Student: What surface does this nanobody cover on its target, a DUF732 domain-containing protein from Actinomycetes?

Target: MKRLLLLAGLSAMVGLAAPAHAAPSGVDGQFLATLSGAGLSHRASDQATVSAGRAVCQLMDAGLSPMDTVVAVQATNPGFTIQTAGQFAAISTAHYCPEHM

Starting nanobody: EVQLVESGGGLVQPGGSLRLSCAASGGTSYYQVSGWFRQAPGKEREFVAAINLKRRKTAYADSVKGRFTISADNSKNTAYLQMNSLKPEDTAVYYCAKIKRGSAADWGQGTLVTVSS

The predicted pose of the binder on its target:
Amino acid sequence: MKRLLLLAGLSAMVGLAAPAHAAPSGVDGQFLATLSGAGLSHRASDQATVSAGRAVCQLMDAGLSPMDTVVAVQATNPGFTIQTAGQFAAISTAHYCPEHM
Amino acid sequence: EVQLVESGGGLVQPGGSLRLSCAASGGTSYYQVSGWFRQAPGKEREFVAAINLKRRKTAYADSVKGRFTISADNSKNTAYLQMNSLKPEDTAVYYCAKIKRGSAADWGQGTLVTVSS
């Protein structure tokens, strides 16, 4: 199954039971779709996931290095390995603050 | 070992204010960043605010921008979170973290903030 492609496009098929909330638009929707395709859907809600992704950029704006930011991501997401935290941080940066790349 | 101790939590009405403190004791560590995180009951821990202790640059979660102000007094090894215009959604245990270069963060035990009418 191509999870990367299907999750980005499924909002219309599933909308009968929960139409408006299932397909966040814009950057948040693209971010969530990329995470899901990478198998990183860790948080209980889309709002919590988006907030965690934006926090990556906010930490780097405060002056954390990329590695220190990854450590902070791991610390706030129990069960993340350092590799998973790094992947989450990279996806977040690419969507919300590509200038930090 | 270094201990981080949060204080200043409590019960406050909506629209009220609280000031949290996070003091480091039990040794000397060179922290680059001090931050605040919070965890509401049944929810995941989330970022609130951070300050770079040398450059004094600050960052905030979108949900608290304009209402919360982080600051630090390096001579006391203490970071502060001024919380204004508090809402019921701000109810959580607030955790302080201090981050060293290349190391895991040190965490405090948390202080409870309850915003209820």
């Amino acid at each position: 199954m191509k999870r990367l492609l299907l999750l980005a496009g499924l909002s219309a098929m599933v909308g009968l039971a929960a139409p408006a909330h299932a397909a966040p638009s814009g950057v948040d929707g693209q971010f969530l779709a990329t995470l899901s395709g990478a198998g990183l859907s860790h948080r209980a809600s889309d709002q919590a996931t988006v907030s965690a992704g934006r926090a990556v950029c906010q930490l780097m704006d405060a002056g954390l290095s990329p590695m220190d930011t990854v450590v902070a991501v791991q610390a706030t997401n129990p069960g993340f390995t350092i590799q998973t935290a790094g992947q989450f941080a990279a996806i977040s940066t690419a969507h919300y603050c590509p200038e930090h790349m | 070992e270094v201990q981080l101790v949060e204080s200043g939590g409590g019960l406050v009405q909506p629209g009220g204010s609280l000031r949290l403190s996070c003091a480091a004791s039990g040794g000397t560590s060179y922290y680059q960043v001090s931050g605040w995180f919070r965890q509401a009951p049944g929810k995941e821990r989330e970022f609130v605010a951070a300050i770079n202790l040398k450059r004094r640059k600050t960052a905030y979660a979108d949900s608290v921008k304009g209402r919360f102000t982080i600051s630090a007094d390096n001579s006391k090894n203490t970071a502060y979170l001024q919380m204004n215009s508090l809402k019921p959604e701000d109810t959580a245990v607030y955790y302080c973290a201090k981050i060293k270069r290349g190391s895991a963060a040190d965490w405090g035990q948390g202080t409870l903030v309850t915003v209820s009418s």

Tutor: Mostly helices, plus nearby loops. Numbering each chain sequentially, the binder's Val33 and Ile99 rest on target Leu64, with Asp68 nearby, while framework Phe47 covers target Ala55, Gln58 and Leu59. All structures and binding changes here are computed, and none is confirmed by measurement.

Student: Would binder mutations p.Ala50Ile + p.Lys100His + p.Arg101His mature affinity?

Tutor: No, predicted affinity stays about flat. Ile50 fills out against target Leu59 and Leu64, and His101 hydrogen-bonds to target Asp68. Lost packing at target Asp61 and Ala62 may offset that. We keep the start as the working design.

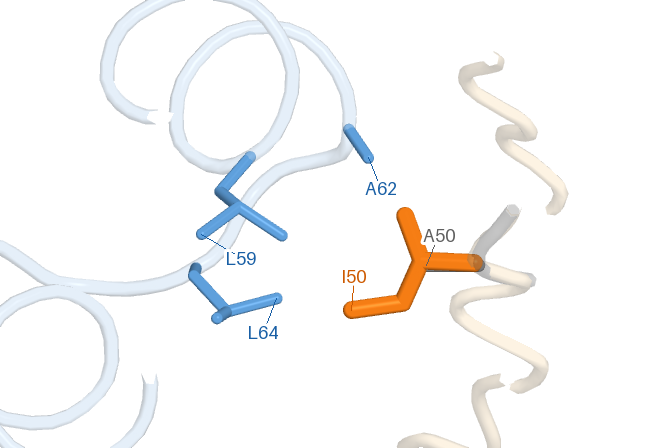
Old (gray) and new (orange) side chains of p.Ala50Ile are overlaid beside target Leu59, Ala62 and Leu64 (blue). Throughout, dashed lines are the polar contacts of just the one model drawn; the text counts only contacts that most of the models share.

Student: Which way, if any, would p.Ala50Ile + p.Ala59Leu + p.Ala104Tyr move binding?

Tutor: Downward, in the prediction, with no reliable pose. Binder Ala59 sits against target Gln58 and Ala62, where leucine may be cramped. Ile50 is tolerated in the previous candidate, so suspicion falls on the other two.

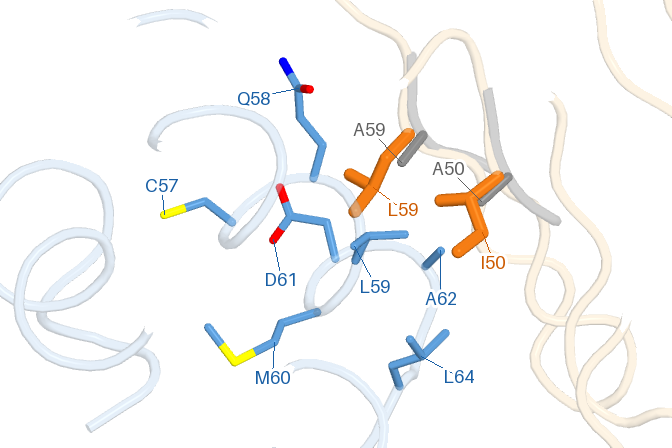
The p.Ala59Leu + p.Ala50Ile side chains are overlaid on the earlier pose near target Gln58, Leu59 and Ala62.

Student: After p.Gln32Lys + p.Val33Met + p.Ser103Trp, does the binder attach better?

Tutor: No, it is predicted to attach less well. The mutations replace valine's contact with target Leu64 and enlarge residues grazing target Asp68 and Val71. Without a trustworthy pose, the cause stays open.

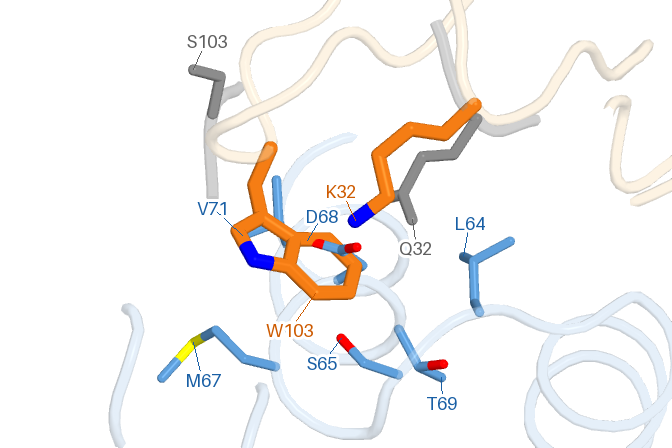
The p.Ser103Trp + p.Gln32Lys side chains are overlaid on the earlier pose near target Asp68 and Val71.

Student: Is p.Ala50Lys + p.Asn52His + p.Ile99Gly affinity-maturing?

Tutor: No, predicted affinity erodes sharply, and the placement is uncertain. Glycine removes the side chain covering target Leu64 and Asp68, while lysine brings charge near oily target Leu59. Either could hurt.

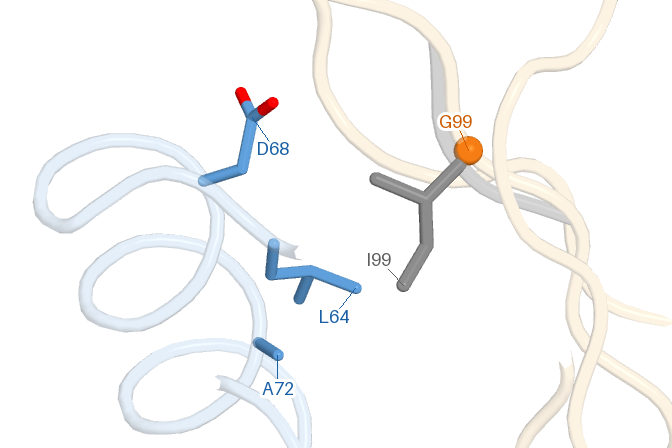
The p.Ile99Gly mutation is overlaid on the earlier pose near target Leu64, Asp68 and Ala72.

Student: Where would p.Ala59Leu + p.Arg101Ile + p.Gly102Tyr take binding?

Tutor: Far downward, by computation, without a credible pose. Leucine may again crowd binder position 59, and replacing flexible Gly102 could disturb its backbone hydrogen bond to target Asp68.

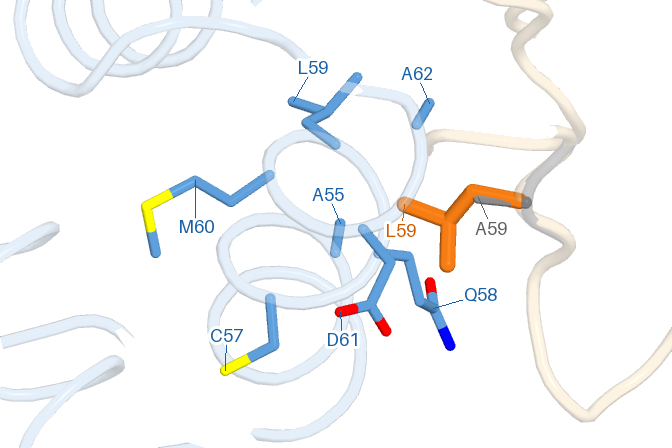
The p.Ala59Leu mutation is overlaid on the earlier pose near target Gln58, Asp61 and Ala62.

Student: Does p.Gln32Asn + p.Ala59Val + p.Ser103Leu improve attachment?

Tutor: No, modelled attachment weakens, and no dependable pose emerges. Even valine may be too bulky against target Gln58 and Ala62, though the other mutations could be responsible.

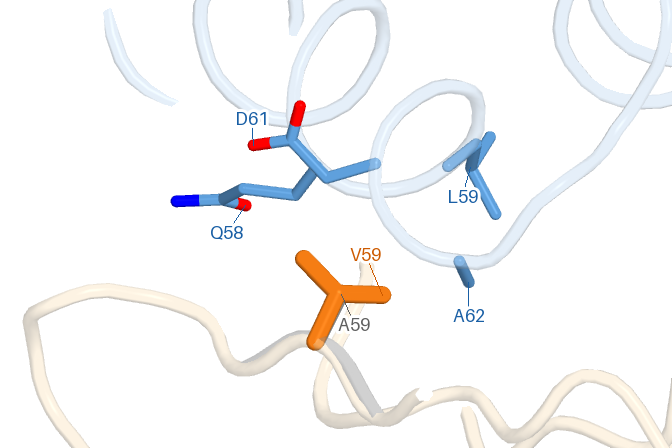
The p.Ala59Val mutation is overlaid on the earlier pose near target Gln58 and Ala62.

Student: Would p.Arg55Lys + p.Ile99Phe + p.Ala105Leu count as maturation?

Tutor: Yes, predicted affinity matures. Phe99 keeps target Leu64 and reaches Ala72, a nonpolar patch that plausibly suits its ring. Leu105 only brushes the target, and Lys55 makes no lasting contact. Binder Ser103 gains a backbone hydrogen bond to target Asp68. All three mutations enter the working design.

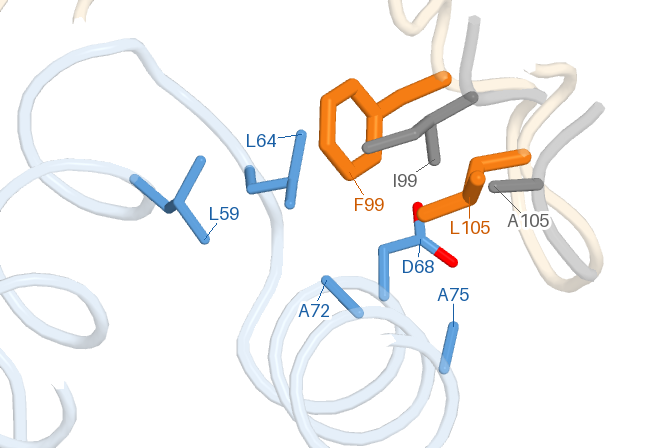
The p.Ile99Phe + p.Ala105Leu side chains appear with target Leu64, Ala72 and Ala75.

Student: How would binding shift with p.Asn52Leu + p.Ser103Val + p.Leu105Arg?

Tutor: Steeply downward, the prediction says, with no reliable pose. Binder Asn52 hydrogen-bonds to the backbone of target Ala62, which leucine's side chain cannot do. Arginine also brings charge toward nonpolar target Ala72 and Ala75.

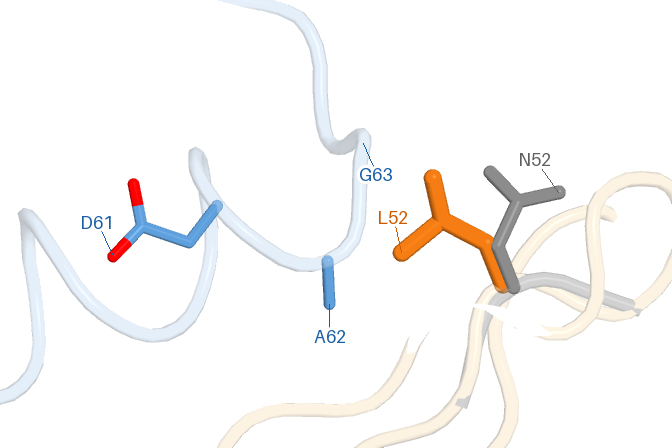
The p.Asn52Leu mutation is overlaid on the earlier pose near target Ala62 and Gly63.

Student: Does the binder hold better after p.Phe99Arg + p.Ser103Ala?

Tutor: No, its predicted hold is much weaker. Arg99 forms a salt bridge with target Asp68 but gives up phenylalanine's packing on Leu64 and Ala72. Ala103 loses the bond to target Asp68, and packing at Asp61 and Thr76 also goes. The charge pair apparently cannot repay those losses.

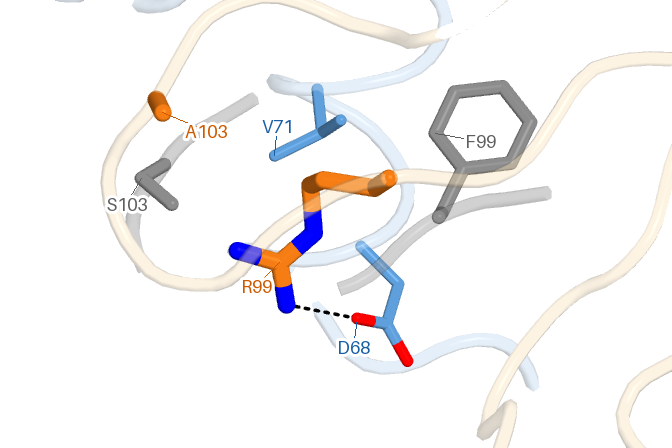
Old and new side chains of p.Phe99Arg + p.Ser103Ala are overlaid beside target Asp68 and Val71.

Student: Would p.Ala50Gly + p.Asn52Tyr mature affinity?

Tutor: No, computed affinity erodes badly, leaving the pose uncertain. Tyrosine replaces the small amide bonded to target Ala62 with a bulky ring, and glycine may loosen the binder's strand.

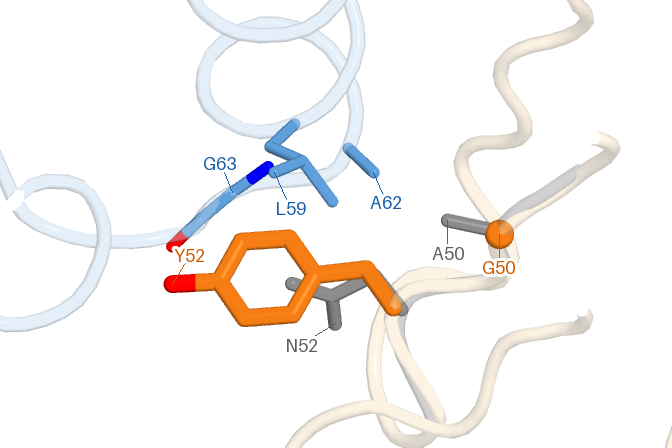
The p.Asn52Tyr + p.Ala50Gly mutations are overlaid on the earlier pose near target Leu59, Ala62 and Gly63.

Student: In what direction would p.Val33Tyr + p.Ala59Asn + p.Ser103Ile move binding?

Tutor: Strongly downward, as modelled, with no convincing placement. Residues touching target Leu64, Gln58 and Asp68 all grow at once, so crowding is plausible but hard to locate.

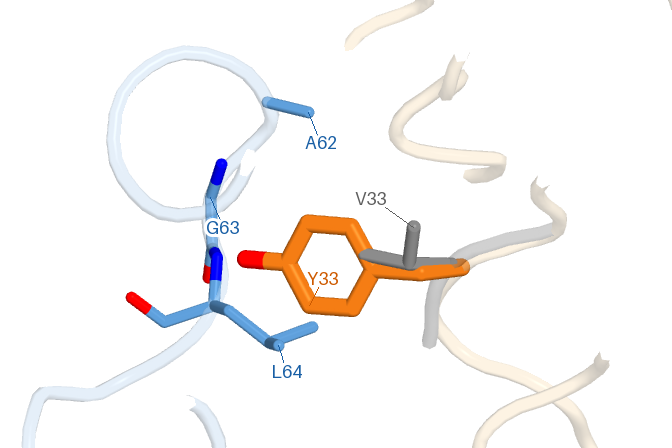
The p.Val33Tyr mutation is overlaid on the earlier pose near target Gly63 and Leu64.

Student: Is attachment better with p.Gln32His + p.Phe99His + p.Arg101Tyr?

Tutor: No, it is expected to be poorer. His99 touches and hydrogen-bonds to target Asp68 instead of covering Leu64 and Ala72, while His32 and Tyr101 make no steady contact. Binder Lys57 and Ser103 lose hydrogen bonds too. Again, polarity seems a poor substitute for nonpolar packing here.

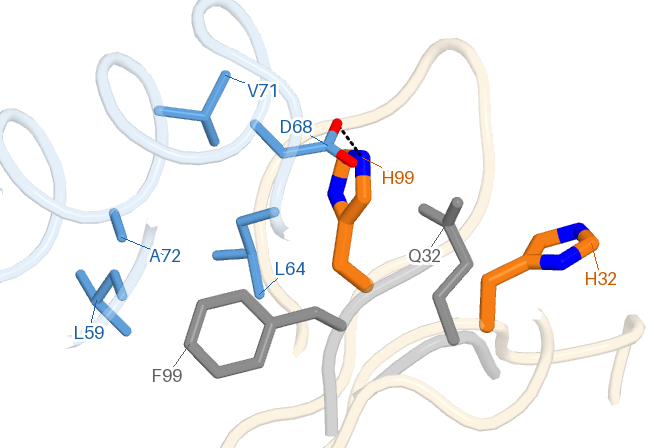
The p.Phe99His + p.Gln32His side chains appear with target Leu64, Asp68 and Ala72.

Student: Would p.Tyr30Asp + p.Val33Lys be affinity-maturing?

Tutor: Yes, predicted affinity rises greatly. Lys33 keeps valine's packing on target Leu64 and adds a salt bridge to Asp68, while Phe99 stays in place. Binder Asn52 shifts its bond to target Gly63, and Lys57 moves from target Asp61 to Ala62. Asp30 has no steady contact, so lysine is the likelier cause, though it is not tested alone. Both join the working design.

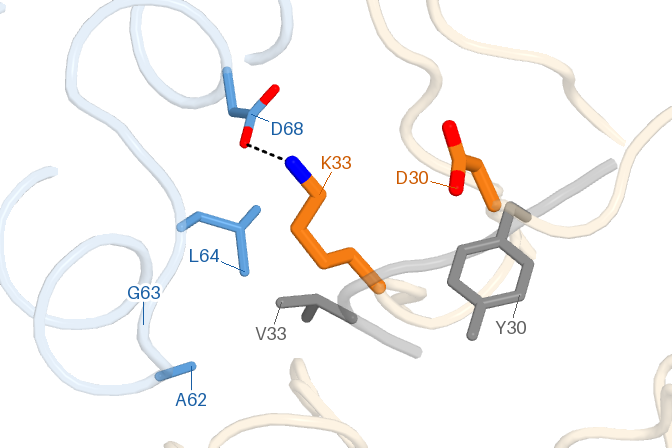
The p.Val33Lys + p.Tyr30Asp side chains appear with target Leu64 and Asp68.

Student: Which way does binding go with p.Ala59Thr + p.Phe99Tyr + p.Leu105Trp?

Tutor: Far downward, in the model, with no trustworthy pose. All three enlarge residues already packed against the target, including Leu105, which now lies on target Val71 and Ala72. There may be no room.

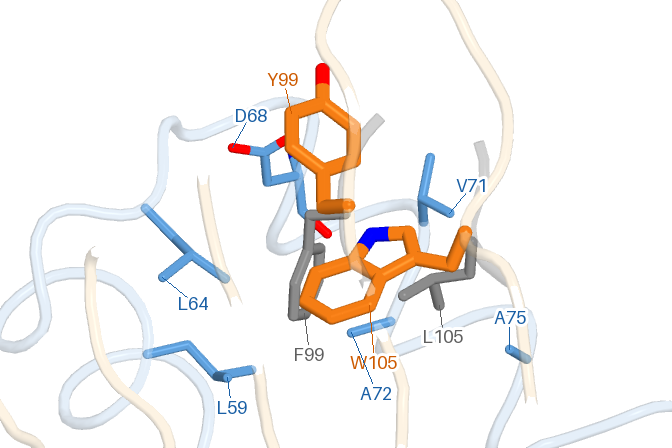
The p.Phe99Tyr + p.Leu105Trp side chains are overlaid on the earlier pose near target Leu64, Val71 and Ala72.

Student: After p.Thr58Ser + p.Lys100Arg + p.Gly102Asp, does it attach better?

Tutor: Yes, it is predicted to attach better, although the mutated residues, in slight contact at most, hardly explain why. Binder Asn52 gains a backbone bond with target Ala62, and Lys33 and Ser103 engage target Asp68 further, perhaps through altered loop shape. This becomes the working design.

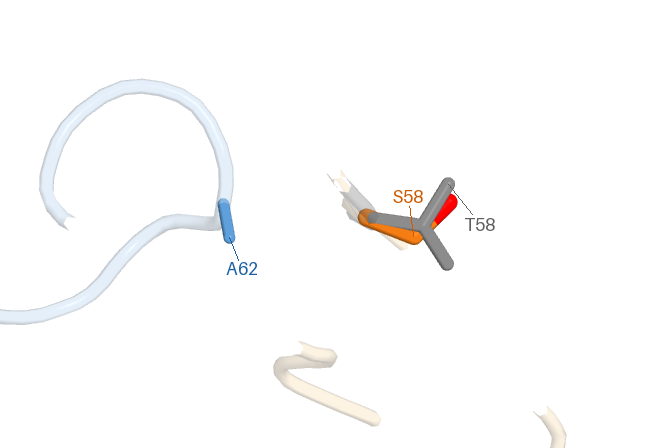
The p.Thr58Ser mutation appears beside target Ala62.

Student: Does p.Ala50Gly + p.Asn52Asp mature affinity?

Tutor: No, predicted affinity falls steeply, without a dependable pose. Aspartate matches asparagine's size, but its side chain cannot donate a hydrogen bond to the backbone at target Gly63. Gly50 could share the blame.

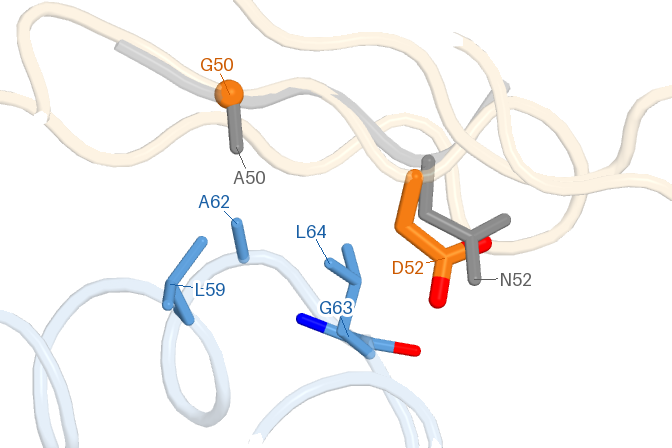
The p.Asn52Asp + p.Ala50Gly mutations are overlaid on the earlier pose near target Ala62, Gly63 and Leu64.

Student: Where would p.Asn52Leu + p.Leu105Phe move binding?

Tutor: Sharply downward, by prediction, and the placement is unresolved. Leucine again removes the binder's hydrogen-bonding amide, and phenylalanine may fit target Val71 and Ala72 poorly.

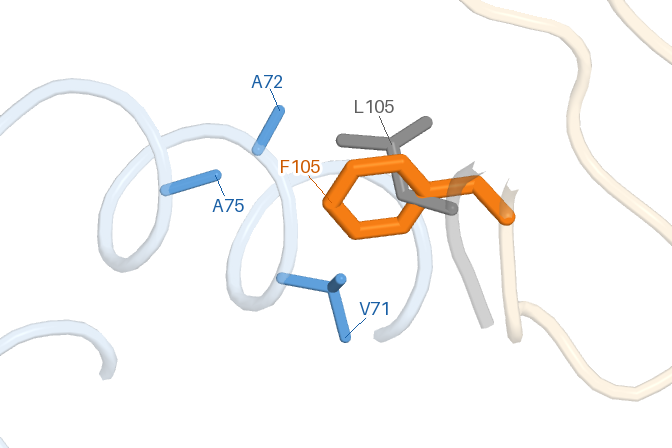
The p.Leu105Phe mutation is overlaid on the earlier pose near target Val71, Ala72 and Ala75.

Student: Which design is best overall?

Tutor: The one carrying p.Tyr30Asp + p.Val33Lys + p.Arg55Lys + p.Thr58Ser + p.Ile99Phe + p.Lys100Arg + p.Gly102Asp + p.Ala105Leu. It is predicted to bind far better than the start, with a confidently modelled interface.

Final nanobody: EVQLVESGGGLVQPGGSLRLSCAASGGTSDYQKSGWFRQAPGKEREFVAAINLKKRKSAYADSVKGRFTISADNSKNTAYLQMNSLKPEDTAVYYCAKFRRDSALDWGQGTLVTVSS

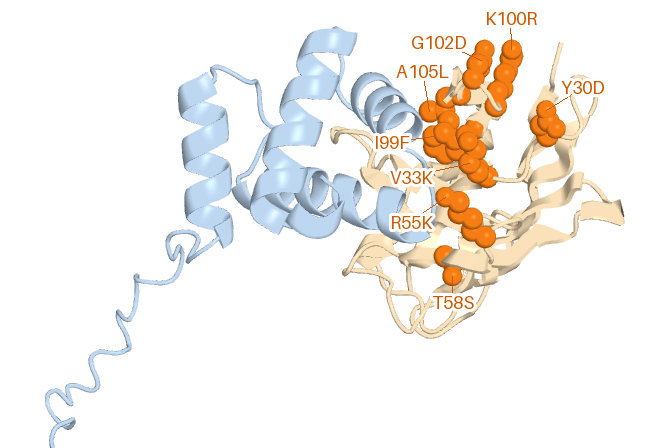
The whole final complex shows the target in pale blue, the binder in pale orange and mutated side chains as orange spheres.

Student: So what does this target want from a binder?

Tutor: The predictions favor covering target Leu64 while pairing with Asp68. Binder Lys33 does both, and Phe99 extends the nonpolar cover to target Ala72. They also favor Asn52 against the target backbone at Ala62 and Gly63, Ser103 bonding to target Asp68, a small alanine at binder position 59, and leucine at 105 over target Val71 and Ala72. The binder's unchanged Phe37, Phe47 and Trp107 supply framework packing.

They disfavor trading Phe99's packing for a polar contact, replacing Asn52 or Ser103, and enlarging Ala59 or Leu105. Since every candidate combines mutations, each preference remains an inference.